Refining a nanobody against a Lunatimonas HPt domain

The target was an HPt (histidine phosphotransfer) domain-containing protein from Lunatimonas, possibly represented here by just one domain. Its binding site was a largely helical surface bearing both charged and hydrophobic side chains.

Target sequence: MESIGRHIDYDKVEEMVEGDEEFRTQLFQAIQVAIRELQDTYAKGIMLKDMDMIRQARHKIKPTLFLFGLETLNRTLSDGKRLMSAGGMDQDFSDHLRSFMGVINELQEELEKFV

Starting nanobody: QVQLVESGGGLVQAGGSLRLSCAVSGRTSGLRTSGWFRQAPGKEREFVAGINWSGSETYVADSAKGRFTISRDNAKNSVYLQMDSLKPEDTALYYCAAARSSDLIGVETDILYAYWGQGTQVTVSS

Modelled complex:
Amino acid sequence: MESIGRHIDYDKVEEMVEGDEEFRTQLFQAIQVAIRELQDTYAKGIMLKDMDMIRQARHKIKPTLFLFGLETLNRTLSDGKRLMSAGGMDQDFSDHLRSFMGVINELQEELEKFV
Amino acid sequence: QVQLVESGGGLVQAGGSLRLSCAVSGRTSGLRTSGWFRQAPGKEREFVAGINWSGSETYVADSAKGRFTISRDNAKNSVYLQMDSLKPEDTALYYCAAARSSDLIGVETDILYAYWGQGTQVTVSS
């Protein structure tokens, strides 16, 4: 049965798991942990104006972005990187953080279907 | 889904007390933080207090320190705000909110909270 998700590319996920239900469950549990860690670290980095923390969060999530086809989250993080490179950390990131949290919340709700 | 329902608001004289309750239901397993916010007419919504899901860590805004206490009852899946020594300035619509973030740094910003109740009115008369 095909699944249409807002954020996750389920064709990529199915290619990876090849019908192994236990592996699928473990994979979705792992992405839930990774997304929660990204949320906490990225938001904290912005609030603390800690560019190293932000860079580490972006780097750590990259494999997850590509393996699960998380294009919206990838674009959102790329937008943040451009803002930070152009203006540094002494800016108001409220609009960006609001966008990031919106994407994260939608993704987390999508992931809850597999718990 | 996650549902938050506030209760316990009302009219109280200055110096009085109220206890607000927030019943949390639905898919709560991913929630890590609860908070109370308030909004007075003509003002921006402001943080009042926050508590982690275990109840072991709390944070109260400076305007409410010493007067308000946040707590939770894990068995009832409920969050409480005990409000003592109420002042007319405390008059506001009080919202319960919940987030998936486990880190209380930044809990004062409403941006980090994904789920919100409808609010309960607190009116403090002089």

Residues are numbered sequentially along each chain, without an antibody numbering scheme. All structures and effects on binding were computed from predicted interfaces, not measured. Each candidate was built on the best design so far, called the baseline, and compared with it. Substitutions were always in the binder and lay in its CDR3 loop unless otherwise noted.

In the variant with arginine 32 to lysine (CDR1) and isoleucine 111 to arginine, the predicted interaction was weakened. Ile111 had packed against the target's Ser94, Leu97 and Arg98, while Arg32 had lain against the like-charged target Arg36. The candidate had no reliable pose, but it plausibly suffered from placing a positive charge beside Arg98.

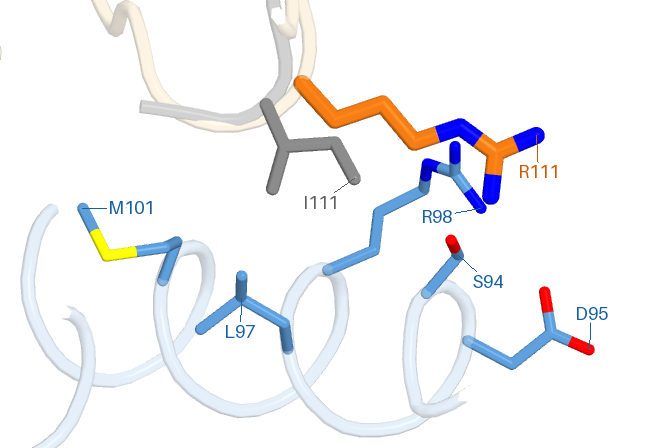
Isoleucine 111 to arginine, overlaid on the earlier design's pose near target Leu97 and Arg98, with the old side chain gray, the new one orange and target residues blue. These views use one predicted model apiece and draw its polar contacts as dashes; a bond that most other predictions lack is treated as absent in the text.

Serine 102 to aspartate with leucine 112 to phenylalanine seemed to diminish predicted affinity. Ser102 had hydrogen-bonded to the target's Asp40, and Leu112 had rested on its Met101. The model could not place this candidate confidently. Aspartate might have repelled Asp40, or the rigid ring might have fitted poorly.

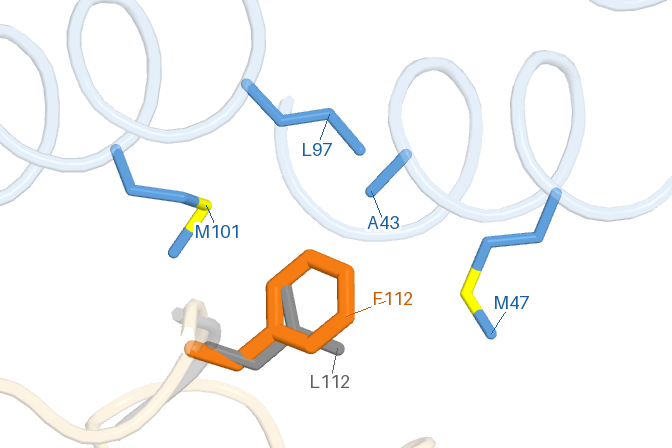
Leucine 112 to phenylalanine, with target Ala43, Met47, Leu97 and Met101.

Were the binder to take on aspartate 103 to tyrosine and tyrosine 115 to asparagine, the expected result would be a loss of binding. Asp103 had formed a salt bridge with target Lys44, and Tyr115 a hydrogen bond with target Glu109. The new pose was uncertain, but neutral tyrosine cannot form a salt bridge, and asparagine has a much shorter reach than the residue it replaced.

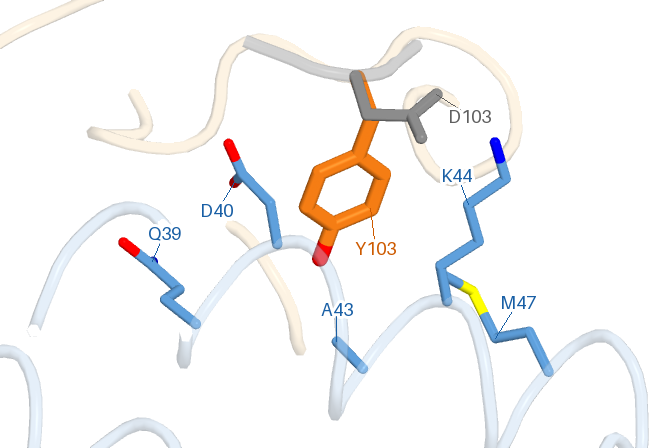
Aspartate 103 to tyrosine, near target Asp40 and Lys44.

Arginine 100 to proline with isoleucine 105 to leucine made predicted binding weaker. Arg100 had lain along the target's Gln108 and paired with its Glu112, while Ile105 had packed on its Lys44. No dependable pose emerged. Proline removed the charge and restricts the backbone, either of which could have mattered.

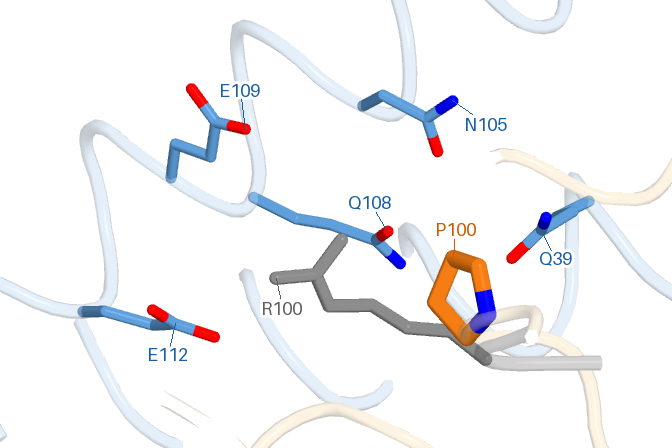
Arginine 100 to proline, near target Gln108 and Glu112.

For aspartate 103 to tyrosine with isoleucine 111 to glutamine, the takeaway was that modelled binding deteriorated. The binder's placement was unresolved. It had given up the charge that paired with target Lys44 and put a polar amide where a hydrocarbon had met target Leu97, so either substitution could have been responsible.

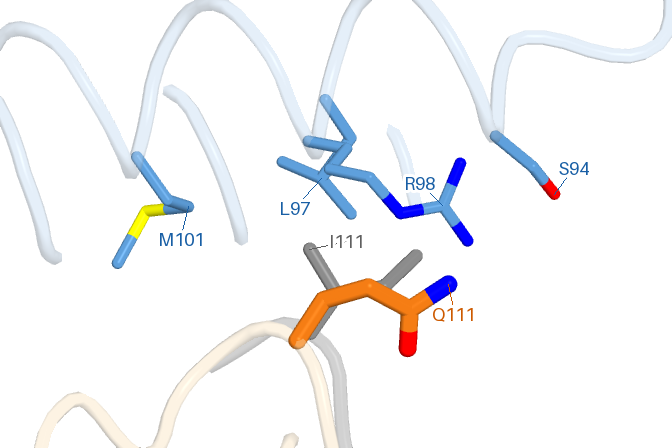
Isoleucine 111 to glutamine, with target Ser94, Leu97, Arg98 and Met101.

Against the target, arginine 100 to asparagine with leucine 112 to arginine made for a worse predicted binder. Although no convincing pose was found, the chemistry suggested two costs. Short, neutral asparagine could not reproduce the salt bridge to target Glu112, and arginine brought a charge to the hydrophobic contact with target Met101.

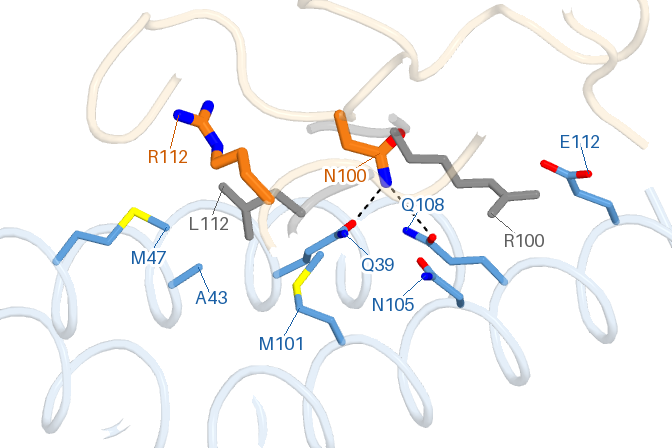
Arginine 100 to asparagine and leucine 112 to arginine, near target Met101, Gln108 and Glu112.

With arginine 100 to lysine and tyrosine 115 to glutamine, the computed interaction was weakened. The original residues had engaged the target's Glu112 and Glu109, and the new contacts could not be established. Lysine kept the charge but lacked arginine's broad hydrogen-bonding group, while glutamine remained polar but lacked tyrosine's ring and length.

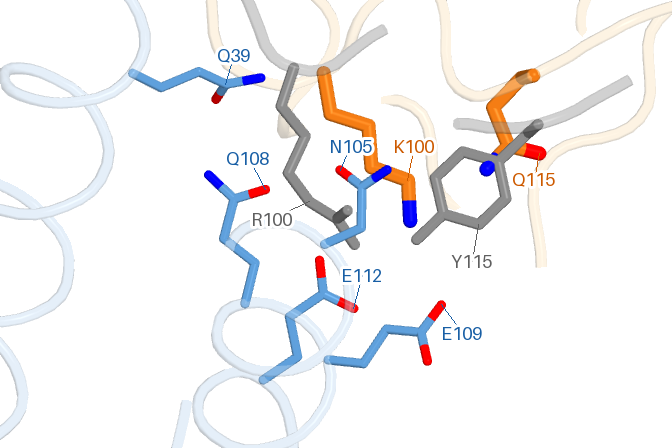
Arginine 100 to lysine and tyrosine 115 to glutamine, near target Glu109 and Glu112.

Arginine 32 to lysine in CDR1 with serine 101 to alanine appeared to lower modelled affinity. Lysine preserved the positive charge that had sat near target Arg36, and alanine removed the hydroxyl that had bonded to target Asp40. Without a trustworthy pose, the cause remained unclear.

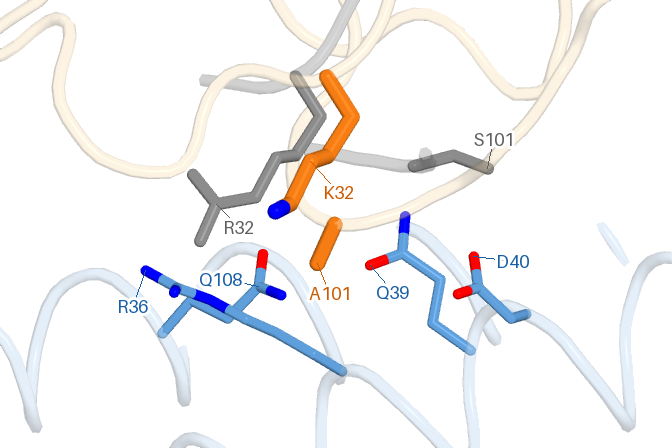
Serine 101 to alanine and arginine 32 to lysine, near target Arg36 and Asp40.

Adopting arginine 100 to lysine and isoleucine 105 to histidine would, by prediction, bring a loss of binding. This candidate also lacked a settled pose. Lysine may have been a poor partner for target Glu112, or the polar histidine ring may have packed less well than isoleucine against target Lys44.

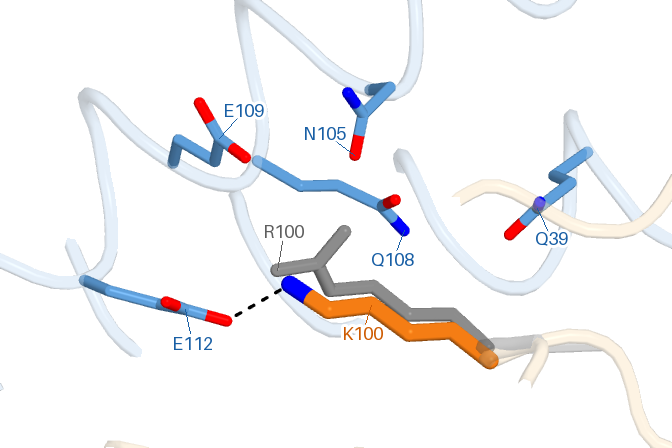
Arginine 100 to lysine, with target Asn105, Gln108 and Glu112.

Arginine 27 to glycine in CDR1 with serine 101 to aspartate made computed binding weaker. Arg27 had packed on target Glu112 and hydrogen-bonded to its backbone, a role that glycine has no side chain to fill. Aspartate probably faced the like charge of target Asp40, though the pose was too uncertain to confirm this.

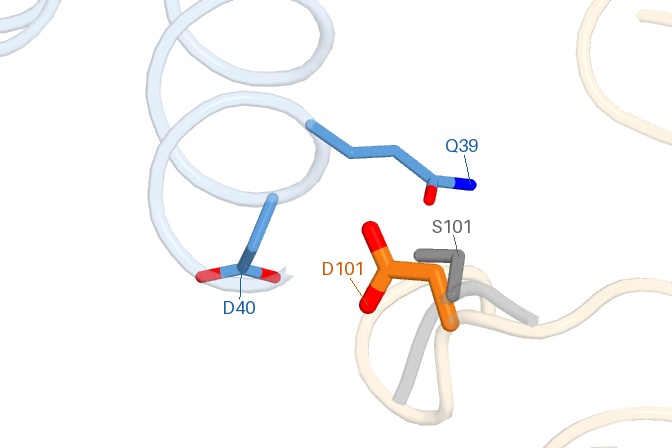
Serine 101 to aspartate, beside target Gln39 and Asp40.

The verdict on isoleucine 111 to valine with tyrosine 115 to tryptophan was that predicted binding deteriorated. Valine offered less surface for the patch around target Leu97, and tryptophan lacked the hydroxyl suited to target Glu109. Both explanations were tentative because the complex had no clear arrangement. The starting design remained the baseline.

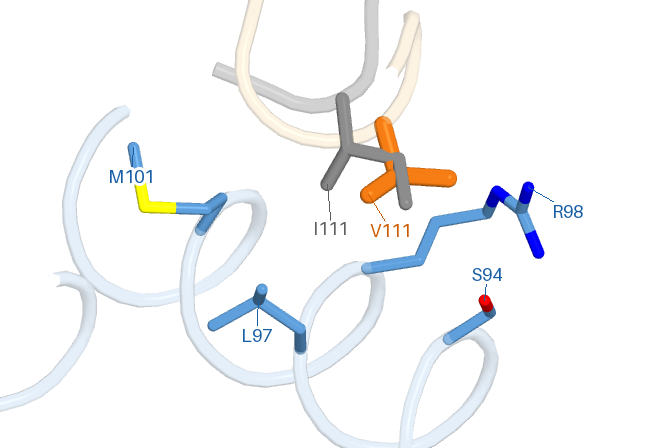
Isoleucine 111 to valine, with target Ser94, Leu97 and Arg98.

Isoleucine 105 to valine, threonine 109 to asparagine and leucine 112 to methionine together made for a better predicted binder. Val105 still packed on target Lys44, and Asn109 on target Met47. Met112 lay against the target's Ala43 and Met47, whereas leucine had contacted its Met101. Flexible methionine may have suited this hydrophobic surface, although its contribution was not isolated. The binder's Ser101 lost its hydrogen bond to target Asp40, so that bond was evidently dispensable. This candidate became the baseline.

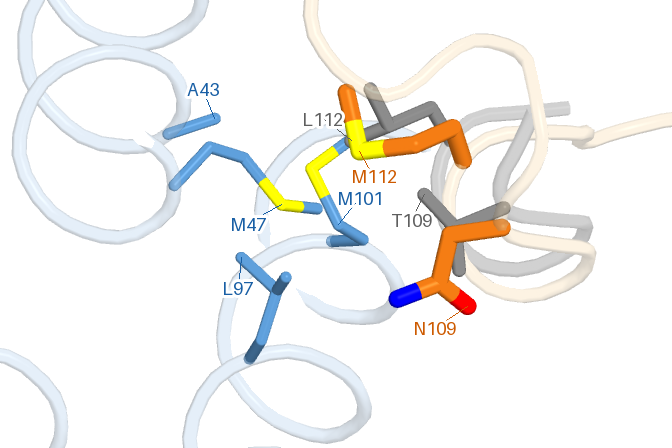
Leucine 112 to methionine and threonine 109 to asparagine, with target Ala43, Met47, Leu97 and Met101.

In the variant with glycine 30 to serine (CDR1) and asparagine 52 to serine (CDR2), the predicted interaction was strengthened. Gly30 had only grazed target Glu112, whereas Ser30 hydrogen-bonded to it. Position 52 made no lasting target contact in either form. The new bond was the likelier explanation, though an indirect effect from CDR2 could not be excluded. Both substitutions were carried forward.

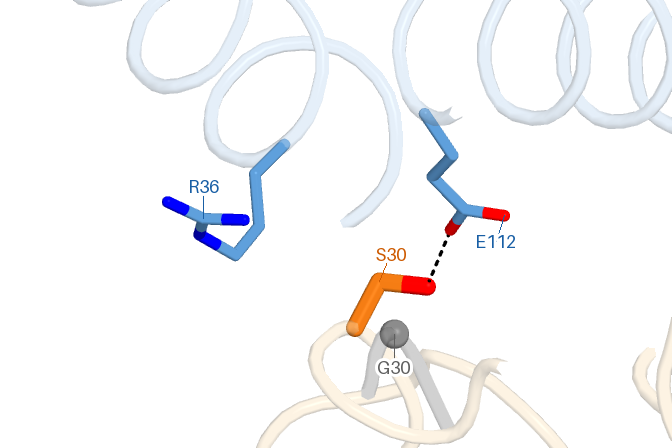
Glycine 30 to serine, near target Arg36 and Glu112.

Serine 101 to phenylalanine with valine 105 back to isoleucine seemed to enhance computed affinity. Ser101 had been only brushing the target's Gln39 and Asp40, but the phenyl ring packed against Asp40 and Met47. Ile105 reached target Leu48 as well as Lys44. The added packing apparently outweighed the loss of a backbone hydrogen bond from binder Ser102 to Asp40, and this became the new baseline.

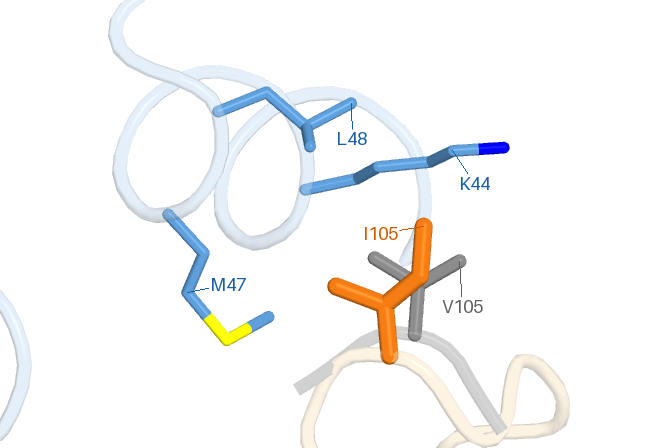
Valine 105 to isoleucine, with target Lys44, Met47 and Leu48.

Were CDR1 to take on arginine 27 to leucine and serine 30 to tyrosine, the expected result would be a large loss of binding. Both new side chains packed on target Glu112, but neither kept its predecessor's hydrogen bond to that residue. The binder's Arg100 also lost a hydrogen bond to target Asn105. Packing alone appeared to be a poor replacement for polar contacts around this glutamate, and the candidate was set aside.

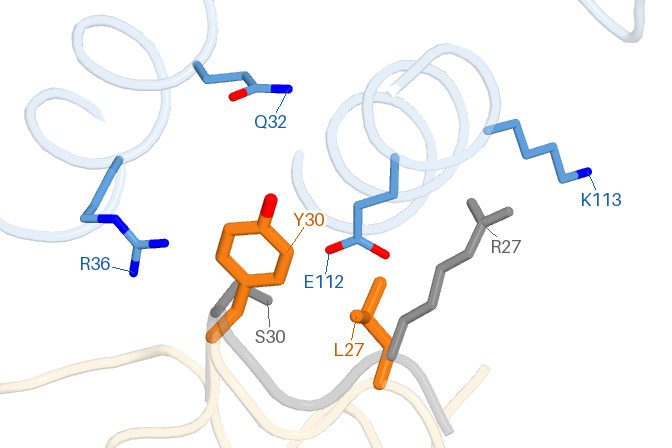
Serine 30 to tyrosine and arginine 27 to leucine, near target Arg36, Glu112 and Lys113.

Leucine 104 to tryptophan with isoleucine 105 to valine made predicted binding stronger. Neither residue at position 104 touched the target consistently. Val105 retained the contacts with target Lys44 and Leu48 and added Met47. The smaller side chain may have let the loop settle closer, or tryptophan may have shaped the loop indirectly. Valine and isoleucine had each appeared in improved candidates, so neither was clearly superior. The pair entered the baseline.

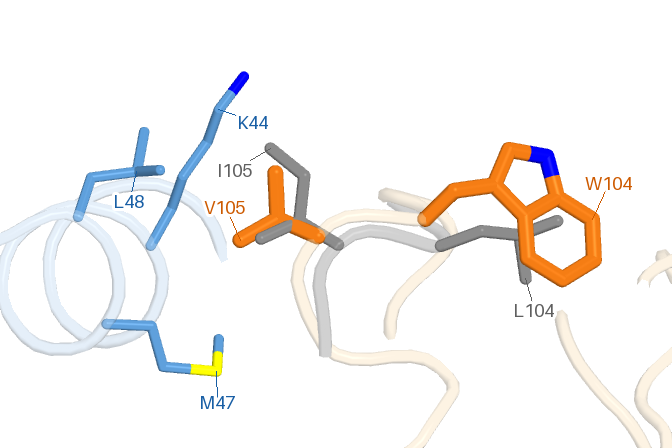
Isoleucine 105 to valine and leucine 104 to tryptophan, with target Lys44, Met47 and Leu48.

For asparagine 109 to glutamate with tyrosine 115 to proline, the takeaway was that modelled binding deteriorated sharply. Asn109 had by then only skimmed the target's Met47 and Leu97, while Tyr115 had packed on and hydrogen-bonded to its Glu109. No credible pose remained. Glutamate put a charge near a hydrophobic patch, and proline could not supply tyrosine's bond, so both were plausible liabilities.

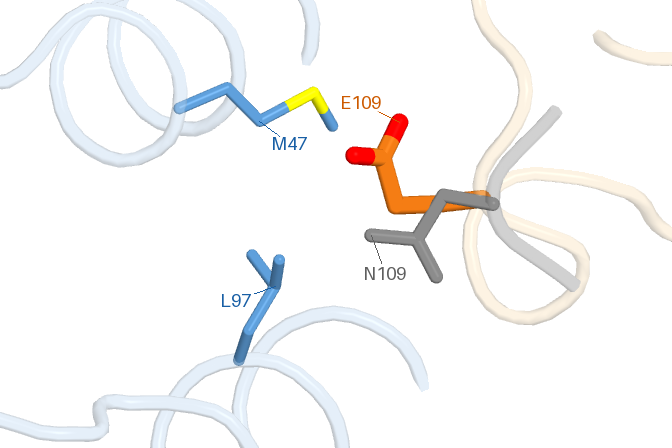
Asparagine 109 to glutamate, near target Met47 and Leu97.

Valine 105 to leucine with tyrosine 115 to tryptophan made for a worse binder in the prediction. Leu105 touched the same target residues as valine had, namely Lys44, Met47 and Leu48, but Trp115 no longer held contact with target Glu109. That loss was the more visible explanation, although leucine's different branching might also have contributed. The baseline was unchanged.

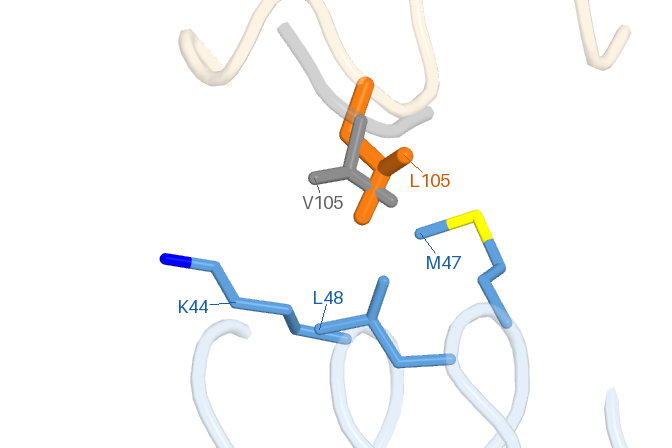
Valine 105 to leucine, with target Lys44, Met47 and Leu48.

The best design overall was the baseline established with Trp104 and Val105. It differed from the start at Ser30, Ser52, Phe101, Trp104, Val105, Asn109 and Met112. Its interface was modelled with confidence, and its predicted binding was far better than that of the starting nanobody.

Final nanobody: QVQLVESGGGLVQAGGSLRLSCAVSGRTSSLRTSGWFRQAPGKEREFVAGISWSGSETYVADSAKGRFTISRDNAKNSVYLQMDSLKPEDTALYYCAAARFSDWVGVENDIMYAYWGQGTQVTVSS

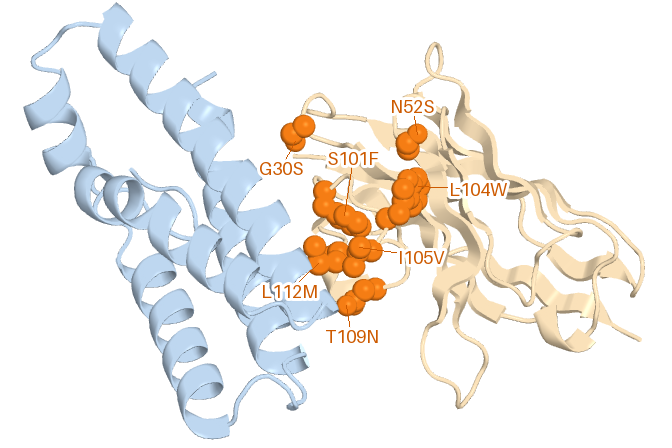
The final complex, with the target pale blue, the binder pale orange and side chains that differ from the start as orange spheres.

The predictions favored a binder that combined hydrophobic packing with specific polar contacts. On the target's Ala43, Lys44, Met47, Leu48, Leu97 and Met101, they favored a beta-branched valine or isoleucine at binder position 105, isoleucine at 111 and flexible methionine at 112. Phe101 arrived in an improved candidate, but it was not among the final model's main contacts, and any benefit from Ser52, Trp104 or Asn109 was unexplained by the contacts.

For the polar contacts, the predictions favored an acidic Asp103 opposite target Lys44 and Tyr115 opposite target Glu109. Target Glu112 was best served by a salt bridge from Arg100, which also bonded to target Asn105, and by hydrogen bonds from Arg27 and the small Ser30.

The predictions disfavored candidates that replaced those polar partners, even conservatively, or exchanged Arg32 for lysine. They also argued against acidic residues facing target Asp40, charges at binder positions 109, 111 and 112, a smaller or polar residue at 111 and a rigid ring at 112. Because substitutions were always tested in combination, these preferences were inferences rather than isolated effects.